Side-chain replacements in a minibinder against a SnoaL-like polyketide cyclase

A loop proline, the first of a consecutive pair, was the landmark of the binding site on the target, a SnoaL-like polyketide cyclase from Lentzea. Aromatic and aliphatic side chains of a 68-residue minibinder gathered around its ring. All structures and outcomes described here were computed, and none was confirmed by experiment.

Target sequence: MTAVAEPSLDVALAATYKKSISEHYKDLALKLQVALNTQDLSLVDGLIHDEFLDVTGPPGMFPDGPEGVRQHILWLNRRFKDAKWEVQQAVAEGTTVVLRVRFTGIETEEGQAAPVGTRFTYAQAHYFEGRDGLLVQHIGVRSEQDISQ

Starting binder: MRKMKDFEWSQKWNLNKGRSADVSYRDGKYYVTFSDDDGKLRVFKDFKELMEYLEENGYKVDLNNLLF

Initially, binder Trp9, Trp13, Tyr25, Tyr30, Phe47 and Leu66 surrounded the target loop containing Pro58 and Pro59. In the binder's tail, Leu63, Leu67 and Phe68 met the target helix bearing His72, Trp75 and Leu76. Each trial made replacements in the working design, the best binder so far, and was judged against it.

1. Tyr30→Leu/Phe68→Arg made predicted binding far weaker. Binder Tyr30 had hydrogen-bonded to the backbone of target Pro59, while binder Phe68 lay among target Thr56, His72, Leu76, His126 and His138. Leucine lacks the hydroxyl and arginine is costly to bury, but no reliable pose emerged to support either explanation.

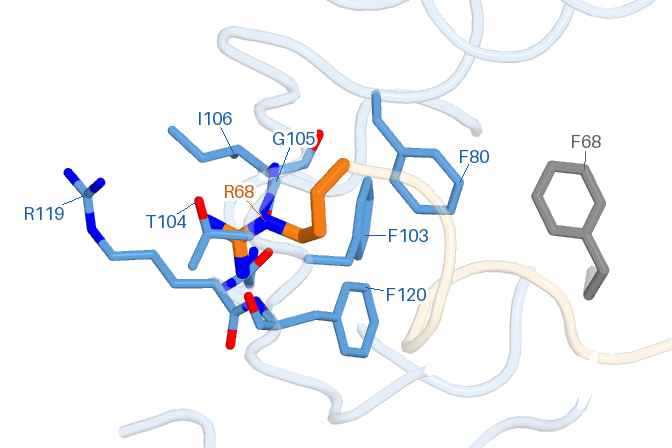
Binder Phe68→Arg, old side chain gray and new orange, with target residues including Phe80, Phe103 and Phe120 in blue. Only one of the repeated predictions is pictured each time, with dashes for its possible hydrogen bonds; the discussion ignores those that don't recur across predictions.

2. Phe47→Val/Leu66→Gln came out far behind in the prediction. Both original side chains had covered target Pro58 and Met61. Shrinking one and making the other polar probably eroded this hydrophobic patch, although the variant could not be placed with confidence.

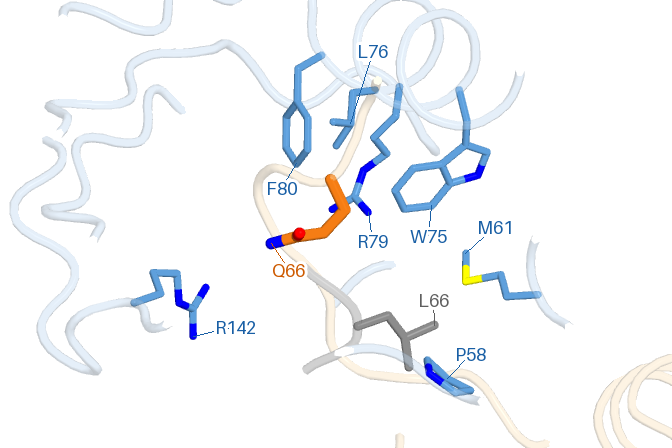
Binder Leu66→Gln with target Pro58, Met61 and Trp75.

3. With Tyr25→Met/Phe68→Lys, predicted binding was much weaker. Flexible chains replaced the rings that had rested on target Pro59 and on target His72 and Leu76. The new pose was uncertain, so lost aromatic packing was only a likely cause.

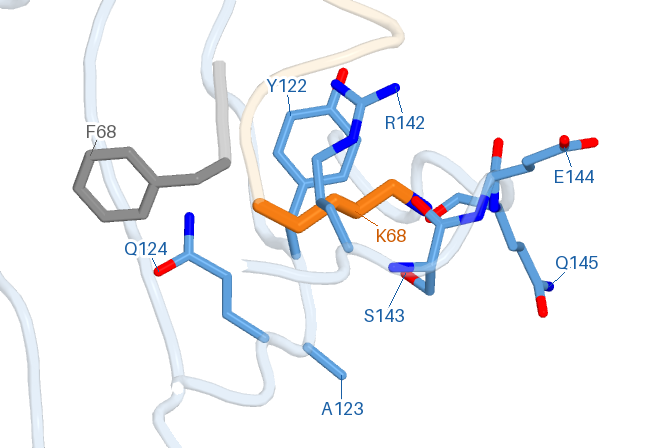
Binder Phe68→Lys with target Tyr122, Gln124 and Arg142.

4. Phe47→Arg/Phe68→Tyr fell far behind in the prediction and gave no dependable pose. Arginine brought charge to a position that had faced target Pro58 and Met61, and tyrosine added a hydroxyl to a closely surrounded ring. Either could have been responsible.

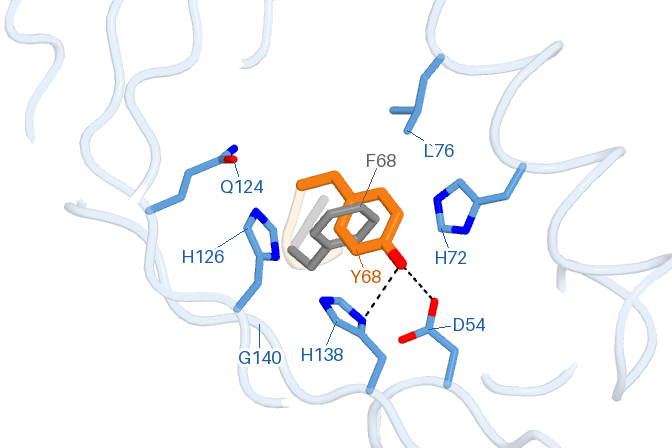
Binder Phe68→Tyr with target His72, Leu76 and His126.

5. Tyr25→Lys/Asp62→Val left predicted binding far weaker and the binder's placement unresolved. The original residues had touched target Pro59 and Ala113, respectively. Valine is a reasonable neighbour for alanine, but any benefit may have been outweighed by exchanging a ring for a charge beside the proline.

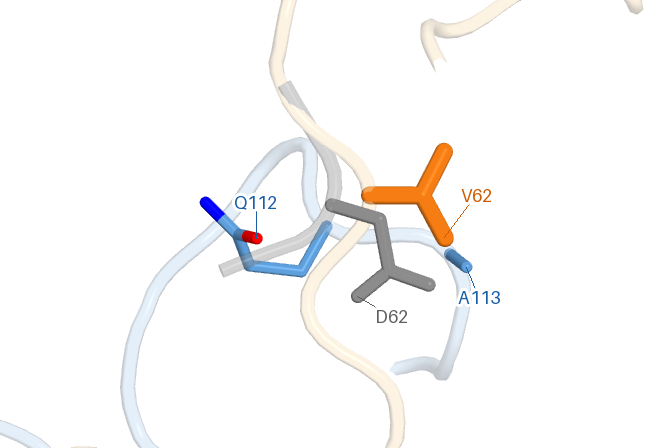
Binder Asp62→Val with target Gln112 and Ala113.

6. After Tyr30→Asp/Leu63→Phe, the binder came out far behind in the prediction. Aspartate could hardly reproduce tyrosine's reach to target Pro59, and phenylalanine may have crowded target Trp75, where leucine had fitted. No trustworthy structure was available to check this.

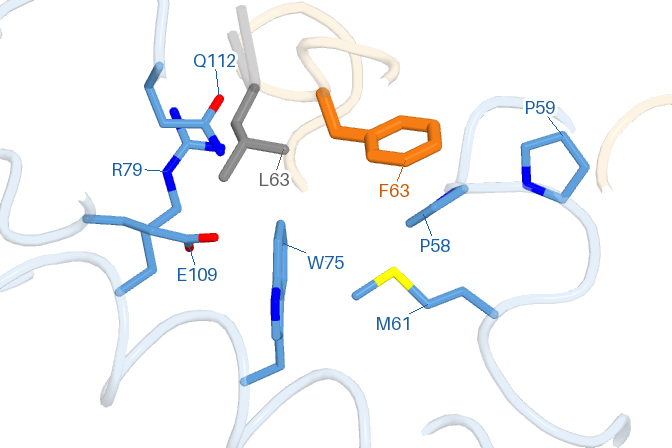
Binder Leu63→Phe with target Trp75, Arg79 and Gln112.

7. For Leu66→Ala/Leu67→Lys, predicted binding was weaker. The first leucine had contacted target Pro58 and Met61, the second target Trp75 and Phe80. Truncation and added charge plausibly made the tail a poorer match for these nonpolar groups, though its new position remained uncertain.

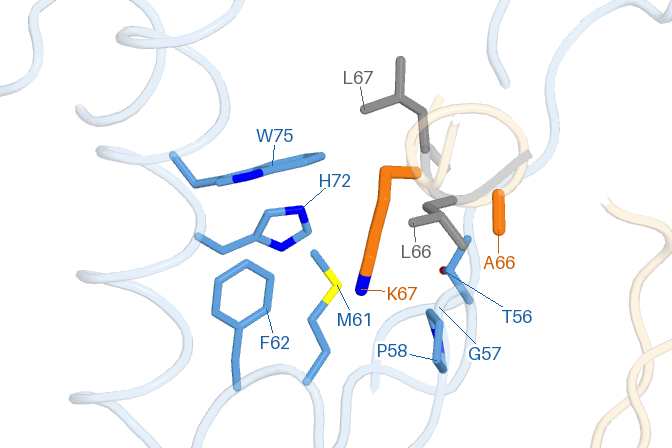
Binder Leu66→Ala/Leu67→Lys with target Pro58, Met61 and Trp75.

8. Tyr30→Ala/Asn64→Met gave much weaker predicted binding, without a settled pose. Alanine removed both the ring and the hydroxyl that had engaged target Pro59. Binder Asn64 had bonded to target Arg142 through its backbone, so the old contacts said little about methionine's effect.

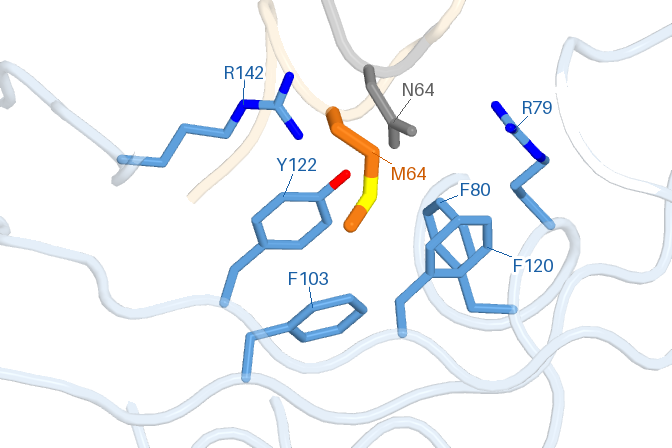
Binder Asn64→Met with target Arg79, Phe80 and Arg142.

9. Trp9→Ser/Leu67→Ile came out behind in the prediction. Binder Trp9 had spanned target Gly57 to Pro59 and hydrogen-bonded to the glycine's backbone. Serine was probably too small to substitute, and isoleucine's branching may have fitted differently against target Trp75, but the new contacts could not be assigned.

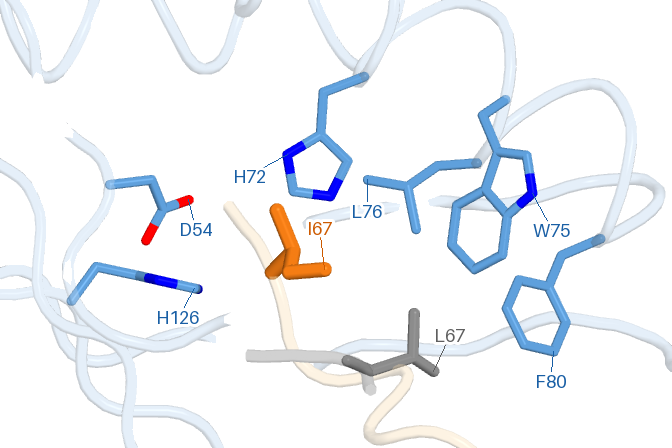
Binder Leu67→Ile with target Trp75, Leu76 and Phe80.

10. With Phe47→Asp/Leu67→Lys, predicted binding became far weaker, and no convincing complex was modelled. Both replacements put charge where hydrophobic side chains had met target residues such as Met61 and Trp75, presumably making those surfaces harder to bury.

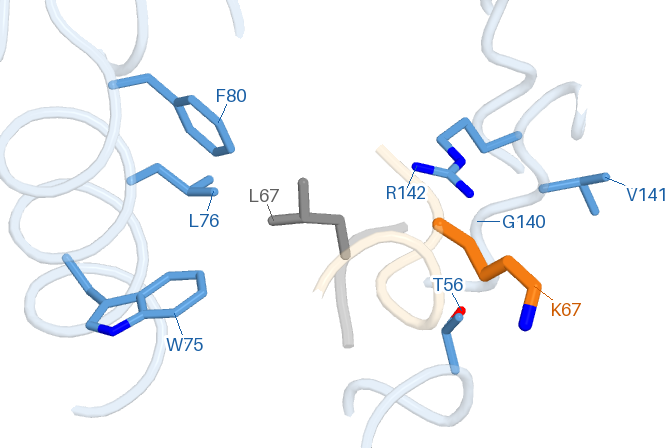
Binder Leu67→Lys with target Trp75, Leu76 and Phe80.

11. Tyr25→Ile/Phe68→Thr finished behind in the prediction, so the starting binder remained the working design. Short, branched side chains probably could not reach target Pro59 and His72 as the rings had, although the resulting pose was too doubtful to show this.

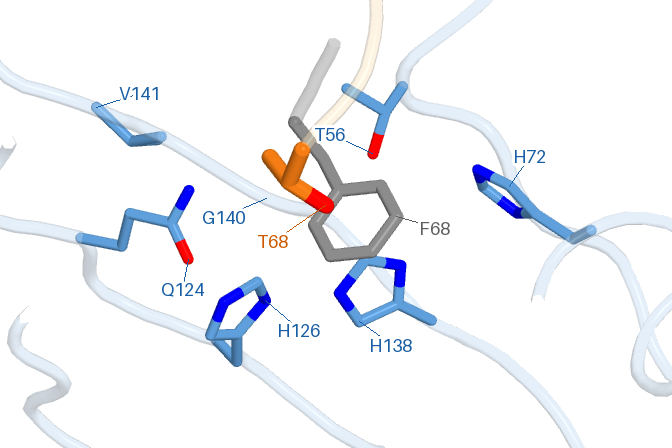
Binder Phe68→Thr with target Thr56, His72 and His126.

12. Asp62→Tyr/Asn64→Pro made predicted binding far stronger, and both replacements entered the working design. Binder Tyr62 lay against target Gln112, whereas aspartate had touched target Ala113, and binder Pro64 kept the backbone hydrogen bond to target Arg142. The pose shifted, bringing binder Met4 onto target Leu53, Val55 and Pro59 and taking binder Leu67 off target Phe80. A broader aromatic surface, a stiffer loop or both may have favored this arrangement.

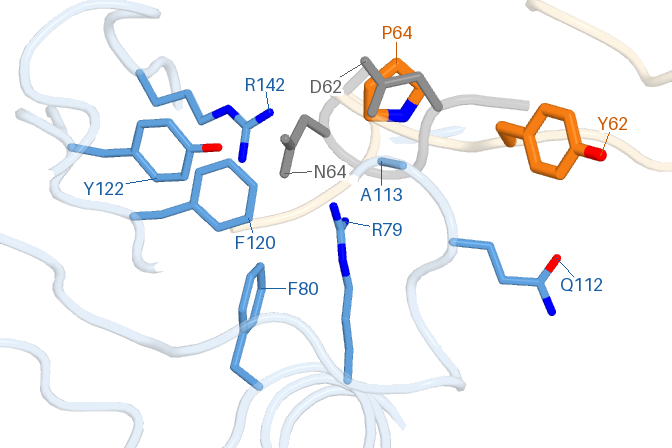
Binder Asp62→Tyr/Asn64→Pro with target Gln112, Ala113 and Arg142.

13. Tyr30→Trp/Leu67→Arg came out behind in the prediction. Tryptophan contacted target Pro58 and Pro59 but gave up tyrosine's hydrogen bond. Binder Leu67, by now against target Phe62 and His72, gave way to an arginine with no stable partner. These losses apparently outweighed new contacts elsewhere, including that of binder Leu63 with target Arg79.

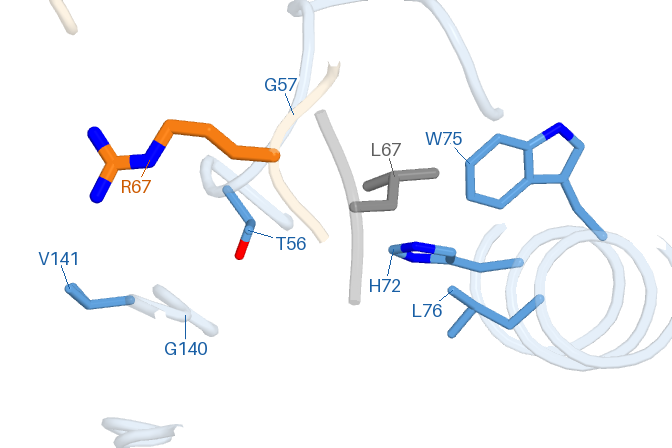
Binder Leu67→Arg with target His72, Trp75 and Leu76.

14. Following Trp9→Gln/Pro64→Trp, predicted binding was far weaker and the pose indeterminate. Binder Trp9 had covered the target's proline loop and bonded to the backbone of target Thr56 and Gly57. Glutamine offered no comparable flat surface, and the incoming tryptophan may have disturbed the binder loop near target Arg142.

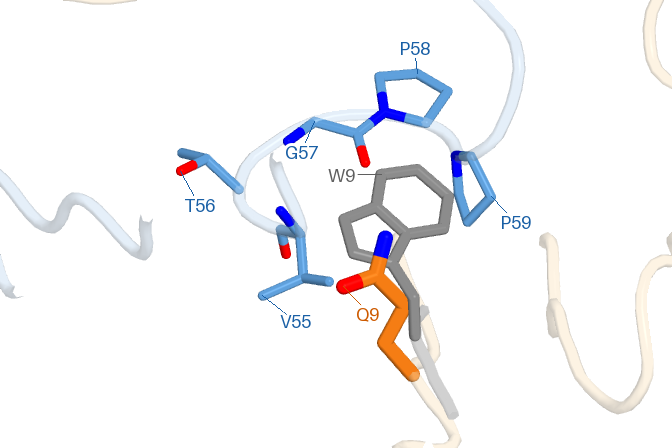
Binder Trp9→Gln with target Thr56, Gly57 and Pro58.

15. Phe47→Val/Asn65→Gln ended far behind in the prediction. Valine still touched target Gly60 but no longer reached target Pro58 or Met61, while binder position 65 only grazed the target before and after. Binder Met4 also left target Leu53 and Val55. Together with trial 2, this suggested a need for bulk at binder position 47, though neither trial isolated it.

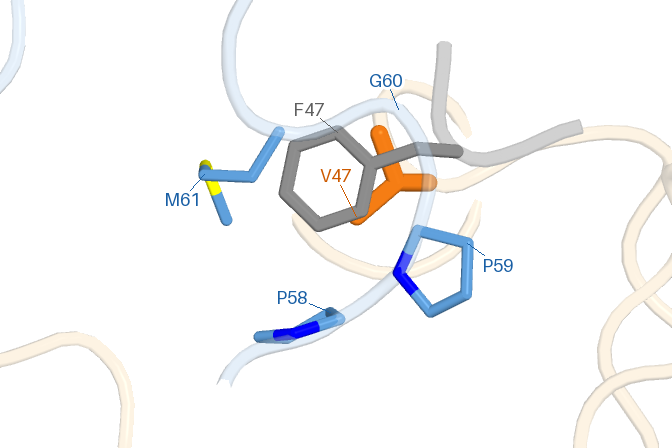
Binder Phe47→Val with target Pro58, Gly60 and Met61.

16. Phe7→Val/Trp9→Phe led to weaker predicted binding. Valine retained contact with target Val55 but lost target Leu53 and Gln137. Phenylalanine still covered target Gly57 to Pro59, without tryptophan's hydrogen bonds. Reduced packing at binder position 7 was one plausible cause, but the two effects could not be separated.

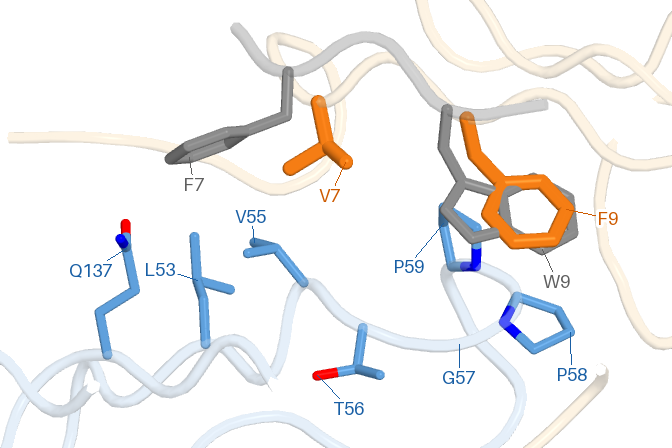
Binder Phe7→Val/Trp9→Phe with target Leu53, Val55, Pro58 and Gln137.

17. Trp9→Tyr/Pro64→Asn came out ahead in the prediction and became the working design. Tyrosine kept the packing on target Gly57 to Pro59 without the hydrogen bonds, suggesting that they were dispensable. The restored binder Asn64 kept its backbone bond to target Arg142 and added a hydrogen bond to target Arg79, which proline's side chain could not supply. Nearby, binder Tyr62 gained contact with target Ala113, and binder Leu63 with target Arg79 and Gln112. Neither replacement could be credited alone.

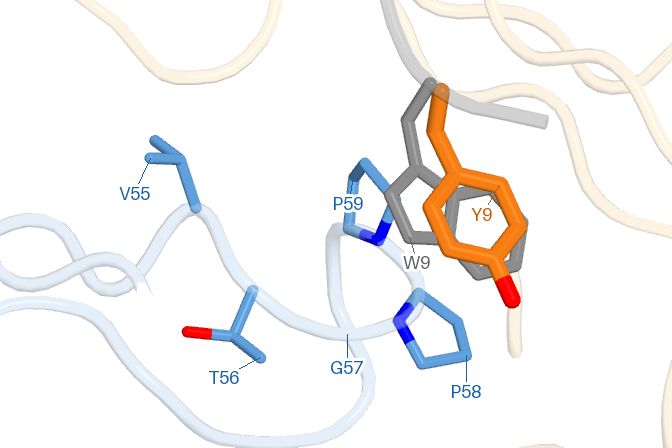
Binder Trp9→Tyr with target Gly57, Pro58 and Pro59.

18. With Lys3→Met/Lys60→Tyr, predicted binding was much weaker. Binder Lys3 had merely brushed target Leu53, and methionine found no lasting contact. Binder Lys60 had formed a salt bridge with target Glu109 and a hydrogen bond to the backbone of target Glu110, whereas tyrosine kept only the packing on target Gly111. Losing the charge pair probably mattered, although binder Met1 and Met4 also lost contacts.

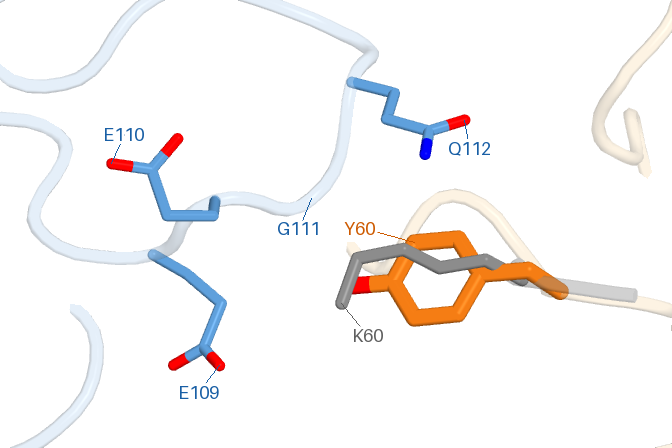
Binder Lys60→Tyr with target Glu109, Glu110 and Gly111.

19. Met4→Arg/Asn64→Asp fell behind in the prediction. Arginine gained a salt bridge with target Asp64 and a hydrogen bond to the backbone of target Asp54, but lost target Val55. The binder's new aspartate, despite its complementary charge, did not retain the bond to target Arg79. The added polar contacts seemingly failed to repay these losses.

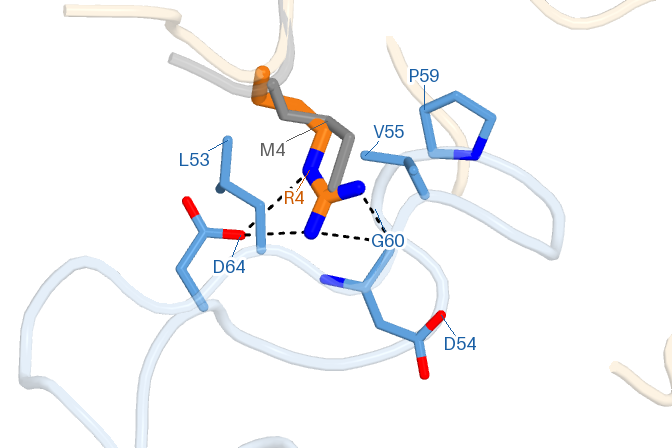
Binder Met4→Arg with target Asp54, Val55 and Asp64.

The best design overall came from trial 17: MRKMKDFEYSQKWNLNKGRSADVSYRDGKYYVTFSDDDGKLRVFKDFKELMEYLEENGYKVYLNNLLF

It differed from the start only by Trp9→Tyr/Asp62→Tyr, yet its predicted binding was far stronger and its interface was confidently modelled. The proline introduced in trial 12 was therefore unnecessary for the final gain.

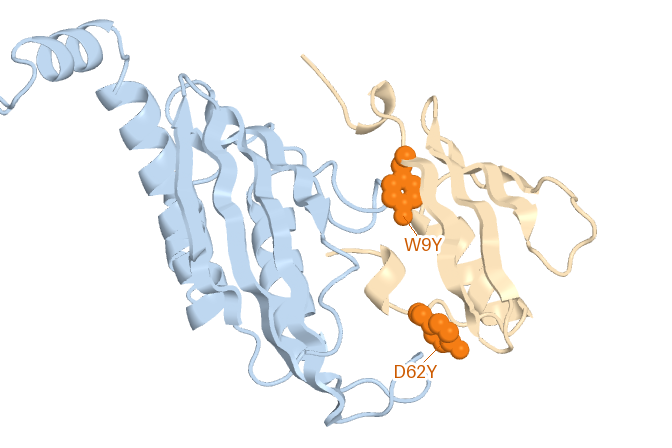
The final complex, target pale blue and binder pale orange, with the side chains of Trp9→Tyr/Asp62→Tyr as orange spheres.

The predictions favored an aromatic enclosure of the target's proline loop by binder Tyr9, Trp13, Tyr25, Tyr30 and Phe47, with Tyr30 supplying a hydrogen bond and Leu66 adding aliphatic packing. They also favored hydrophobic binder residues on either side: Met4 and Phe7 against target Leu53 and Val55, and Leu63 and Phe68 against the target helix. Beside target Glu109 to Ala113, the preferred binder carried a positive charge at position 60 and an aromatic ring at 62, with a neutral amide at 64 facing target Arg79. Because replacements came in pairs, these preferences remained inferences. The changes to avoid, as predicted, were exchanging interface rings for small or charged side chains, putting charge on the tail's hydrophobic positions, and removing the lysine opposite target Glu109.